# Designing a minibinder against a CdiI immunity protein domain

The target is a bacterial CdiI immunity protein domain-containing protein.

Target sequence: MSDVLALLDVFHRARDLVARPGNDFAWSSWRDGDHALEEIDAIILRLQRGEIPARQAMSILFAPTGPMQELSLSSGWGNRFLGLAEEFDAAIGDAP

Starting binder sequence: SKKYELVEKMIEEARKLVSPENADELEEYLKKKIEENPEITEEELKEKFEFALKVMKVREANQ

Predicted complex (target, then binder):
């Protein structure tokens, strides 16, 4: 069972890292910071309404080969990404 | 090519450490990076491999 409040916390913290000046998007699958924030904000908005987005839609952002992982490595916060991904896994729970 | 051969060797090692599903995902990812950026260096490929593998290993251990 997914924990909406924990998911909100994880995505807000991810948003803060992605929004920082100095991120290197050159090699990320995201075109730029605005596109990255648009994706994260869409998820946050749904969670704030008490809706849980599709599991895959949230999971793709935290994929080990996904755009946030790429950004974190190029921008020097890979260890923080790993911690957030672990918290994401705990918050979203096991698949049925 | 040398880059694709490097990927094959790295994925062979990954299959010993993570699930078949994650190893396949990592292989597809690295091949896609070569196709998207033919100028990617072997050092960059190794860096991407090592970090993605680390993330996969940690998350599998938590399951």
């Amino acid at each position: 069972m997914s924990d909406v409040l924990a998911l909100l916390d994880v995505f807000h913290r991810a948003r803060d890292l992605v929004a920082r000046p100095g991120n290197d998007f050159a090699w990320s699958s995201w075109r730029d910071g605005d596109h990255a924030l648009e994706e994260i904000d869409a998820i946050i908005l749904r969670l704030q309404r008490g809706e849980i987005p599709a599991r895959q839609a949230m999971s793709i952002l935290f994929a080990p080969t996904g755009p946030m992982q790429e950004l974190s490595l190029s921008s020097g916060w890979g260890n923080r990404f790993l911690g957030l991904a672990e918290e994401f896994d705990a918050a979203i729970g096991d698949a049925p | 090519s040398k880059k694709y051969e490097l990927v094959e060797k790295m994925i062979e090692e990954a299959r010993k450490l993570v699930s078949p599903e994650n190893a396949d995902e990592l292989e597809e990812y690295l091949k896609k990076k070569i196709e998207e950026n033919p100028e990617i260096t072997e050092e960059e490929l190794k860096e991407k491999f090592e970090f993605a593998l680390k993330v996969m290993k940690v998350r599998e251990a938590n399951q």

All structures and binding outcomes here are computed predictions, not laboratory measurements.

## Design 1: M56F

M56F puts an aromatic ring in binder helix 3, where methionine rests against target P64. The replacement is predicted to diminish binding, so the starting design stays. F56 touches target P64 and T65, and binder K54 gains target L82, but binder E25 and I40 lose their packing against target T65 and W27, respectively. These losses may outweigh the gains.

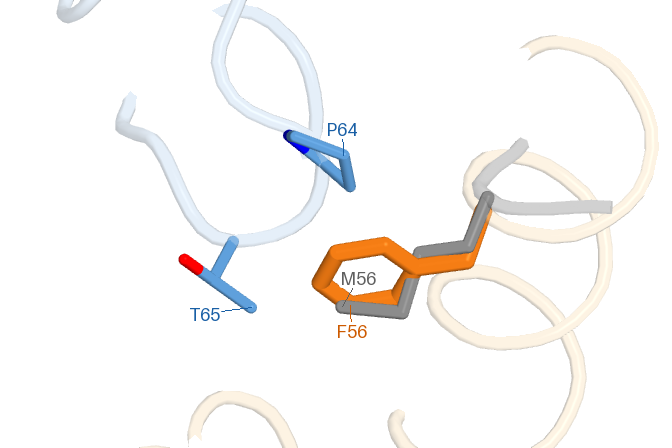
M56F beside target P64 and T65, with the old side chain gray, the new one orange and target residues blue. In every panel, a dashed line is a polar contact in that particular model; the text goes by what most predictions agree on, which may be fewer bonds.

## Design 2: V58S

V58S replaces a helix 3 valine that lies against target L82 and E86. Predicted binding diminishes, and valine stays. Serine still touches L82 and hydrogen-bonds to E86, but that bond probably does not repay the lost nonpolar surface.

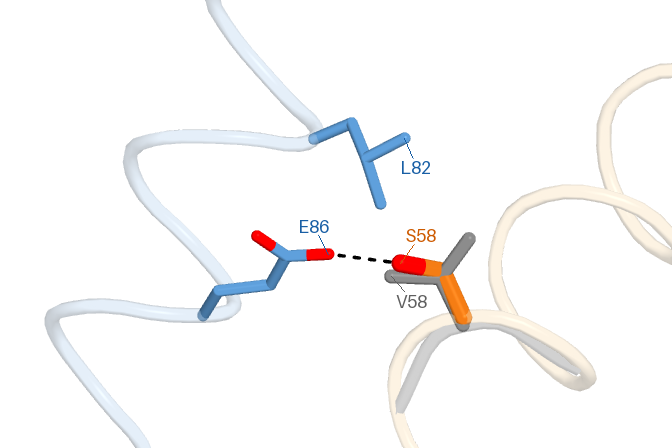
V58S with target L82 and E86.

## Design 3: N37H and K48I

N37H changes a loop residue that grazes target W27, and K48I changes a helix 3 lysine that rests on the same tryptophan. Together they are predicted to boost binding, giving the best design so far. H37 now sits against W27, while I48 only brushes target L73. Histidine's ring may suit the flat indole, though neither replacement is tested alone.

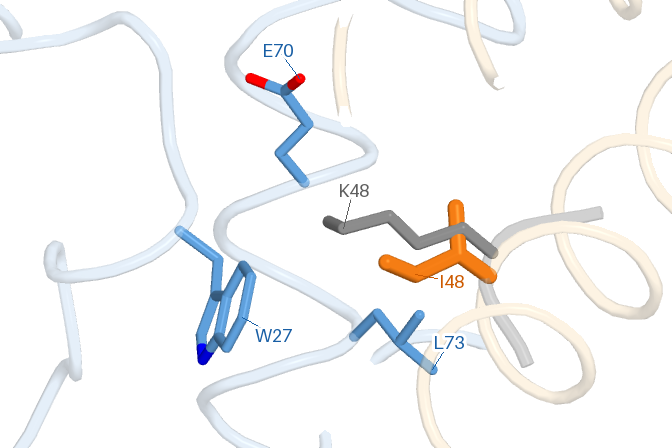
K48I with target W27, E70 and L73.

## Design 4: E44K

E44K reverses the charge of a helix 3 residue touching target W27. A boost in binding is predicted, and K44 is carried forward with H37 and I48. Lysine touches the same tryptophan, so the contacts do not explain the gain. Positive charge may better suit the aromatic ring or the acidic target overall.

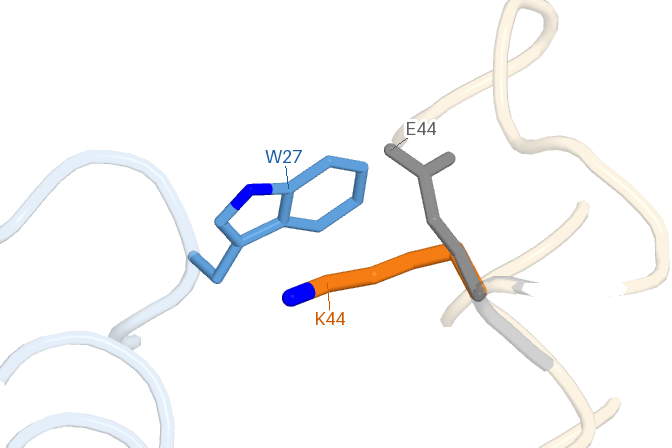
E44K beside target W27.

## Design 5: M56F

M56F is tried on the updated binder, where methionine still meets target P64. Predicted binding is about unchanged, and M56 stays. The ring again adds target T65 as binder E25 stops packing there, and binder I48 gains target W27. These shifts may roughly cancel.

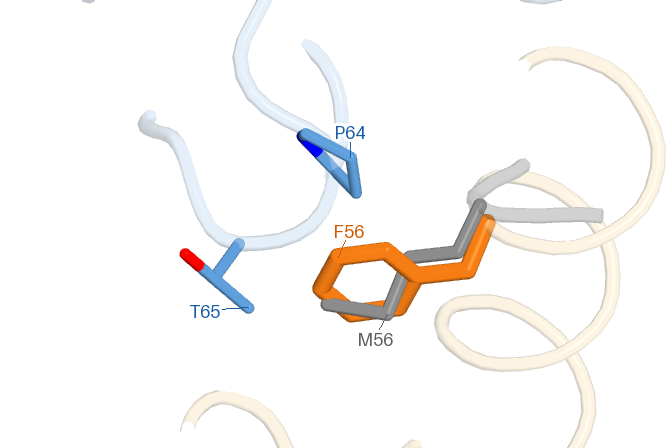
M56F with target P64 and T65.

## Design 6: R59K

R59K shortens a helix 3 side chain that forms a salt bridge with target D89. Modelled binding holds about level, so arginine stays. Lysine keeps the bridge, hydrogen-bonds to the target F62 backbone and touches target P64, while target L82 trades binder V58 for F51. Either positive side chain appears adequate.

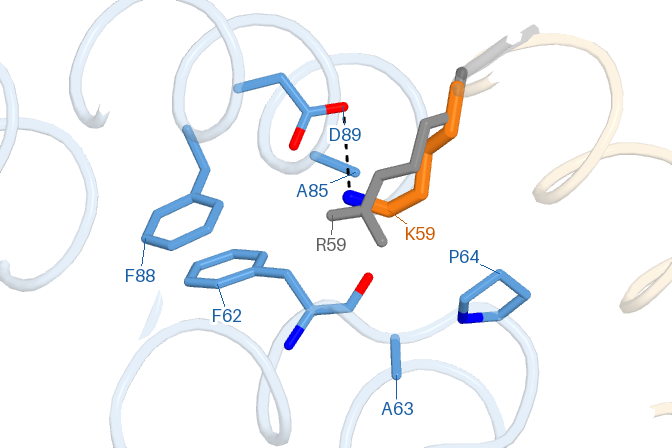
R59K with target F62, A63, P64, A85, F88 and D89.

## Design 7: Y29S

Y29S removes a helix 2 ring that lies against target T65 and E70 and hydrogen-bonds to E70. This is predicted to diminish binding and is dropped. Serine touches T65 and bonds to the target P64 backbone but misses E70. Despite some new contacts elsewhere, binder K33 loses its E70 salt bridge and binder E25 leaves T65. Tyrosine may organize this polar cluster.

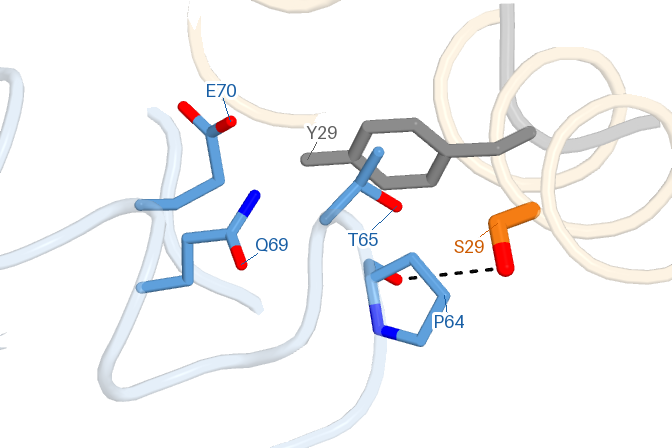
Y29S with target P64, T65, Q69 and E70.

## Design 8: Y29K and I40W

Y29K replaces the tyrosine at target T65 and E70, while I40W enlarges a loop residue resting on target W27. The pair is predicted to diminish binding greatly, and neither is kept. W40 still meets W27, but K29 retains only T65. Binder E25 shifts from T65 to target P64, and binder K33 trades its hydrogen bond to the W27 backbone for one to target S29. Losing tyrosine probably contributes, but the share due to W40 is unknown.

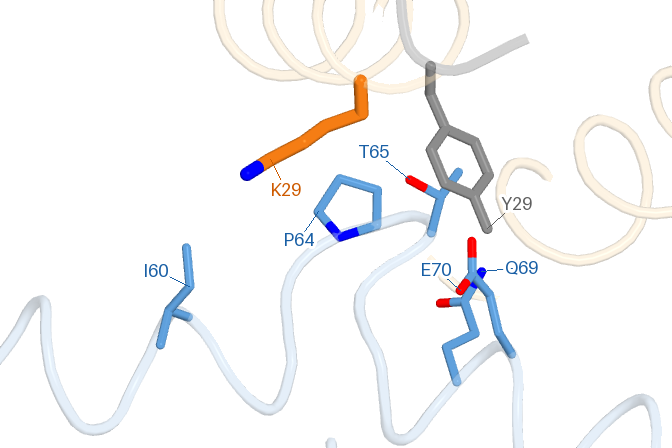
Y29K with target I60, P64, T65, Q69 and E70.

## Design 9: R59F

R59F puts a neutral ring in place of the arginine paired with target D89. Computed binding diminishes, and R59 stays. Phenylalanine touches target F62, A85, F88 and D89 but cannot form the salt bridge, and binder N62 loses its hydrogen bond to target E86. Given that lysine is tolerated, charge seems more useful here than wider packing.

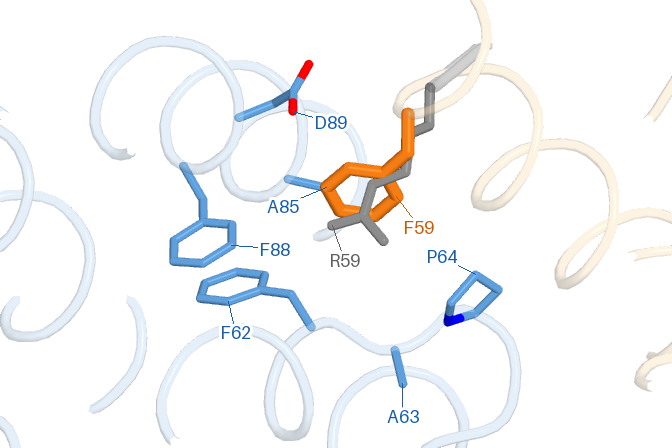
R59F with target F62, A63, P64, A85, F88 and D89.

## Design 10: E25K

E25K replaces a helix 2 glutamate that touches target T65 and hydrogen-bonds to it. The design is predicted to diminish binding and is set aside. Lysine finds no lasting contact with the target. It cannot accept a hydrogen bond as glutamate can, which may explain the decline.

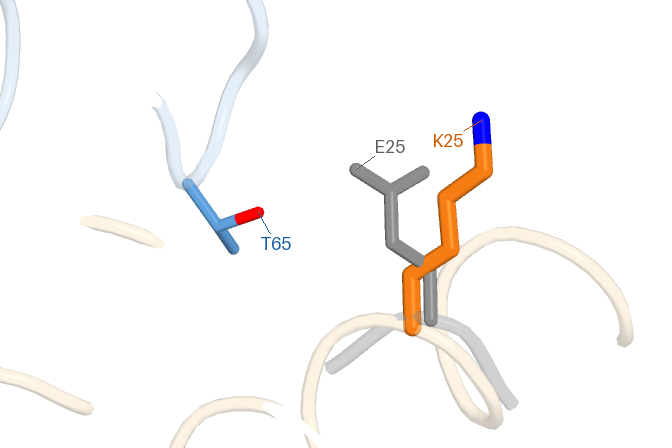
E25K near target T65.

## Design 11: Y29Q and I40Y

Y29Q changes the residue spanning target T65 and E70, and I40Y changes the loop contact with target W27. Predicted binding diminishes sharply, so both are discarded. Y40 keeps W27, but Q29 reaches only T65. Binder E25 lets go of T65, and binder K33 loses its bond to the W27 backbone. Glutamine seems a poor substitute for tyrosine, although an aromatic residue at 40 could also be costly.

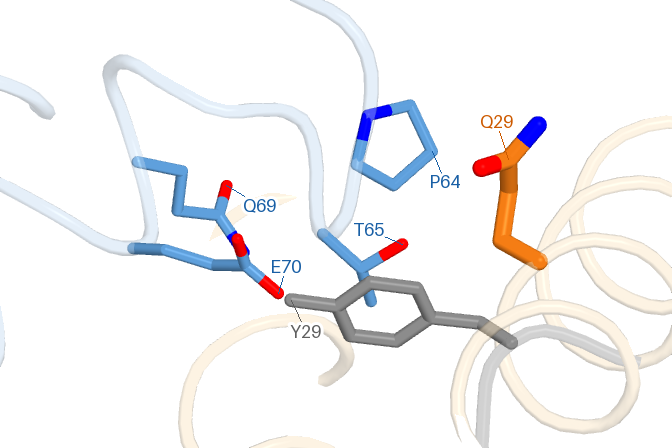
Y29Q with target P64, T65, Q69 and E70.

## Design 12: I40M

I40M exchanges the branched loop residue on target W27 for a flexible one. Little change in binding is predicted, and isoleucine stays. Methionine makes the same contact, suggesting that either medium-sized nonpolar side chain serves.

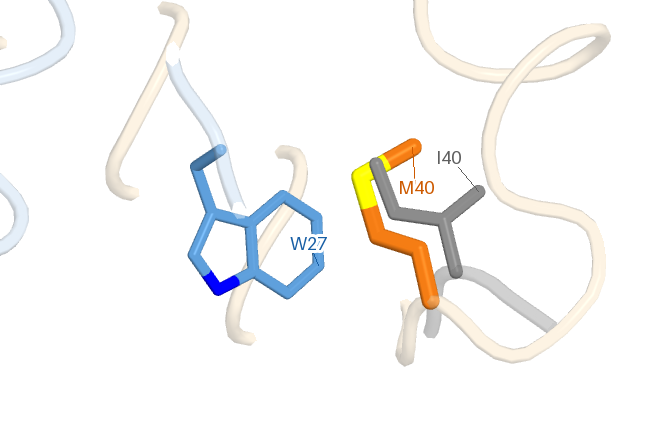
I40M beside target W27.

## Design 13: Y29L and K33W

Y29L replaces the tyrosine on target T65 and E70. K33W, also in helix 2, replaces a lysine that bonds to the target W27 backbone and forms a salt bridge with E70. Together they are predicted to diminish binding greatly and are dropped. L29 touches target P64, while W33 meets W27, T65 and E70 and hydrogen-bonds to T65, which binder E25 releases. The added bulk probably cannot replace the polar bonds to E70, though the two effects are not separated.

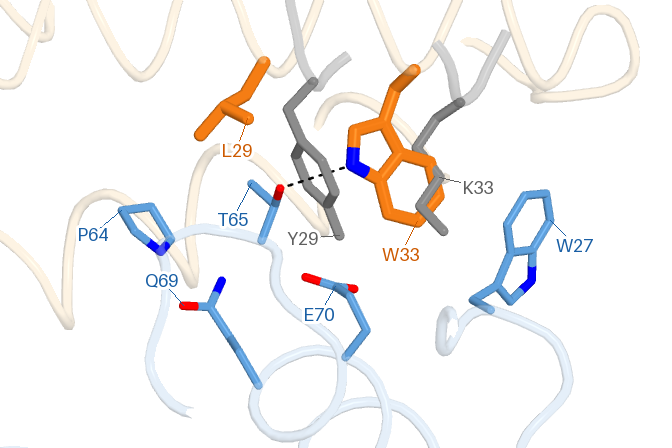
K33W and Y29L with target W27, P64, T65, Q69 and E70.

## Design 14: A52V

A52V enlarges a helix 3 alanine that only just reaches target P64 and Q69. The replacement is predicted to boost binding and joins the best design so far. Valine settles against both residues, and binder Y29 gains a hydrogen bond to Q69. The extra methyl groups likely fill a small gap.

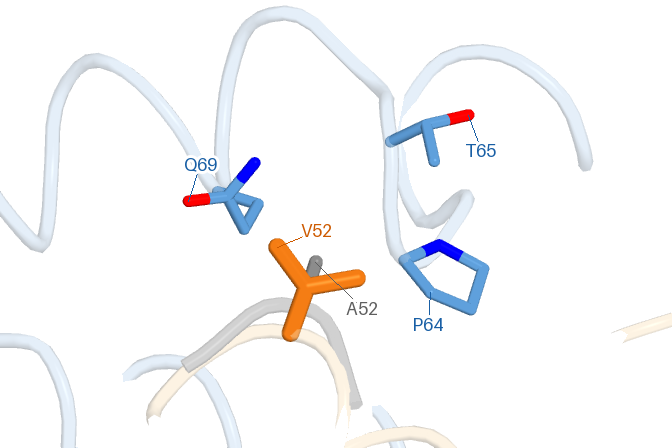
A52V with target P64, T65 and Q69.

## Design 15: F51L

F51L shrinks a helix 3 residue nestled among target Q69, L73, G78 and F81. Modelled binding diminishes steeply, so phenylalanine stays. Leucine keeps the other neighbours but misses F81. Binder K54 and N62 lose hydrogen bonds to target N79 and E86, and binder R59 loses target A85. The ring may seat the whole helix.

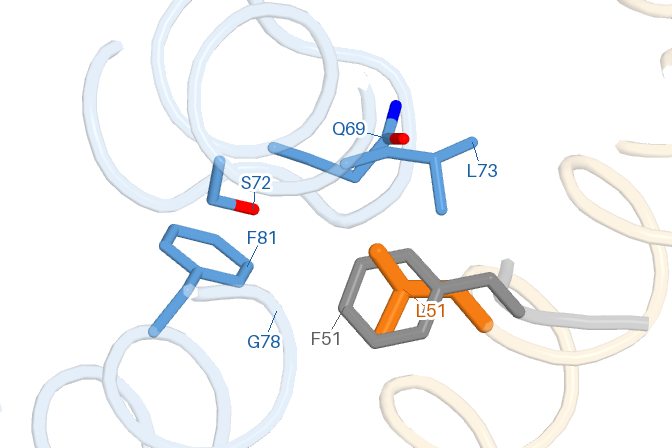
F51L with target Q69, S72, L73, G78 and F81.

## Design 16: M56I

M56I places a branched side chain where methionine meets target P64. Predicted binding is essentially level, and M56 stays. Isoleucine preserves that contact, which may be enough even though binder E25 loses its packing against target T65.

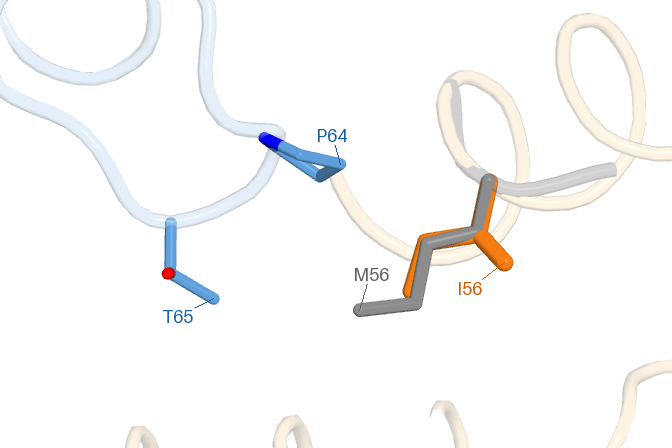
M56I with target P64 and T65.

## Design 17: M56F

M56F replaces the methionine on target P64, this time with binder V52 present. No clear change in binding is predicted, and it is not adopted. The ring adds target T65 without altering other contacts, so extra surface here seems to offer little.

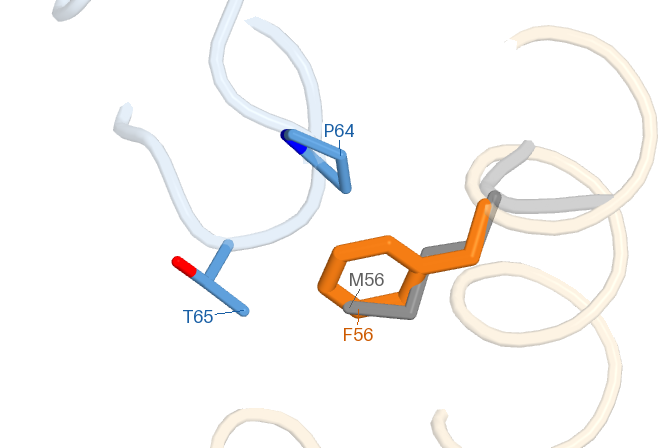
M56F beside target P64 and T65.

## Design 18: E39W

E39W replaces a loop glutamate that skims target W27. Computed binding stays about the same, and glutamate is retained. Tryptophan makes no consistent target contact, suggesting that this position is peripheral.

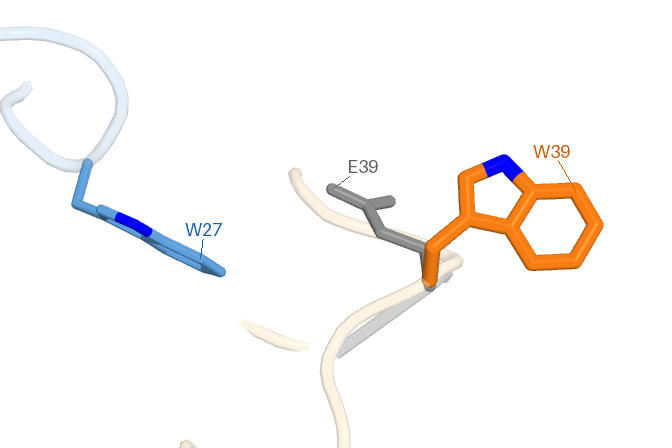
E39W near target W27.

## The final design

The best overall is design 14, carrying N37H, E44K, K48I and A52V. Together these are predicted to boost binding greatly over the start, and the interface is modelled with confidence.

Final binder sequence: SKKYELVEKMIEEARKLVSPENADELEEYLKKKIEEHPEITEEKLKEIFEFVLKVMKVREANQ

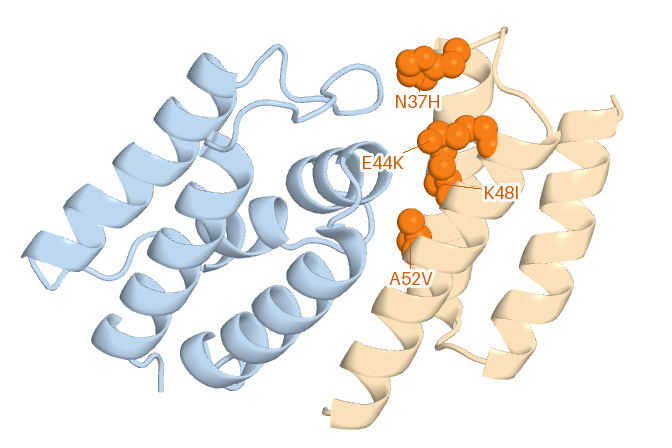
The final complex, with the target pale blue, the binder pale orange and side chains that differ from the start as orange spheres.

## What this target wants from a binder

The predictions favor a nonpolar face on binder helix 3: aromatic F51 reaching target F81, valines at 52 and 55 against target P64, and V58 on target L82. Binder position 59 prefers arginine or lysine opposite target D89. On helix 2, the favored set is E25 bonding to target T65, Y29 bonding to target Q69 and E70, and K33 pairing with E70. Around target W27, the predictions favor binder H37 (tested only with I48), a medium-sized nonpolar residue at 40 and lysine at 44.

They argue against shrinking F51, replacing Y29, putting serine at 58, removing the charge at 59 or reversing it at 25. Larger rings at binder positions 39 and 56 bring no predicted benefit.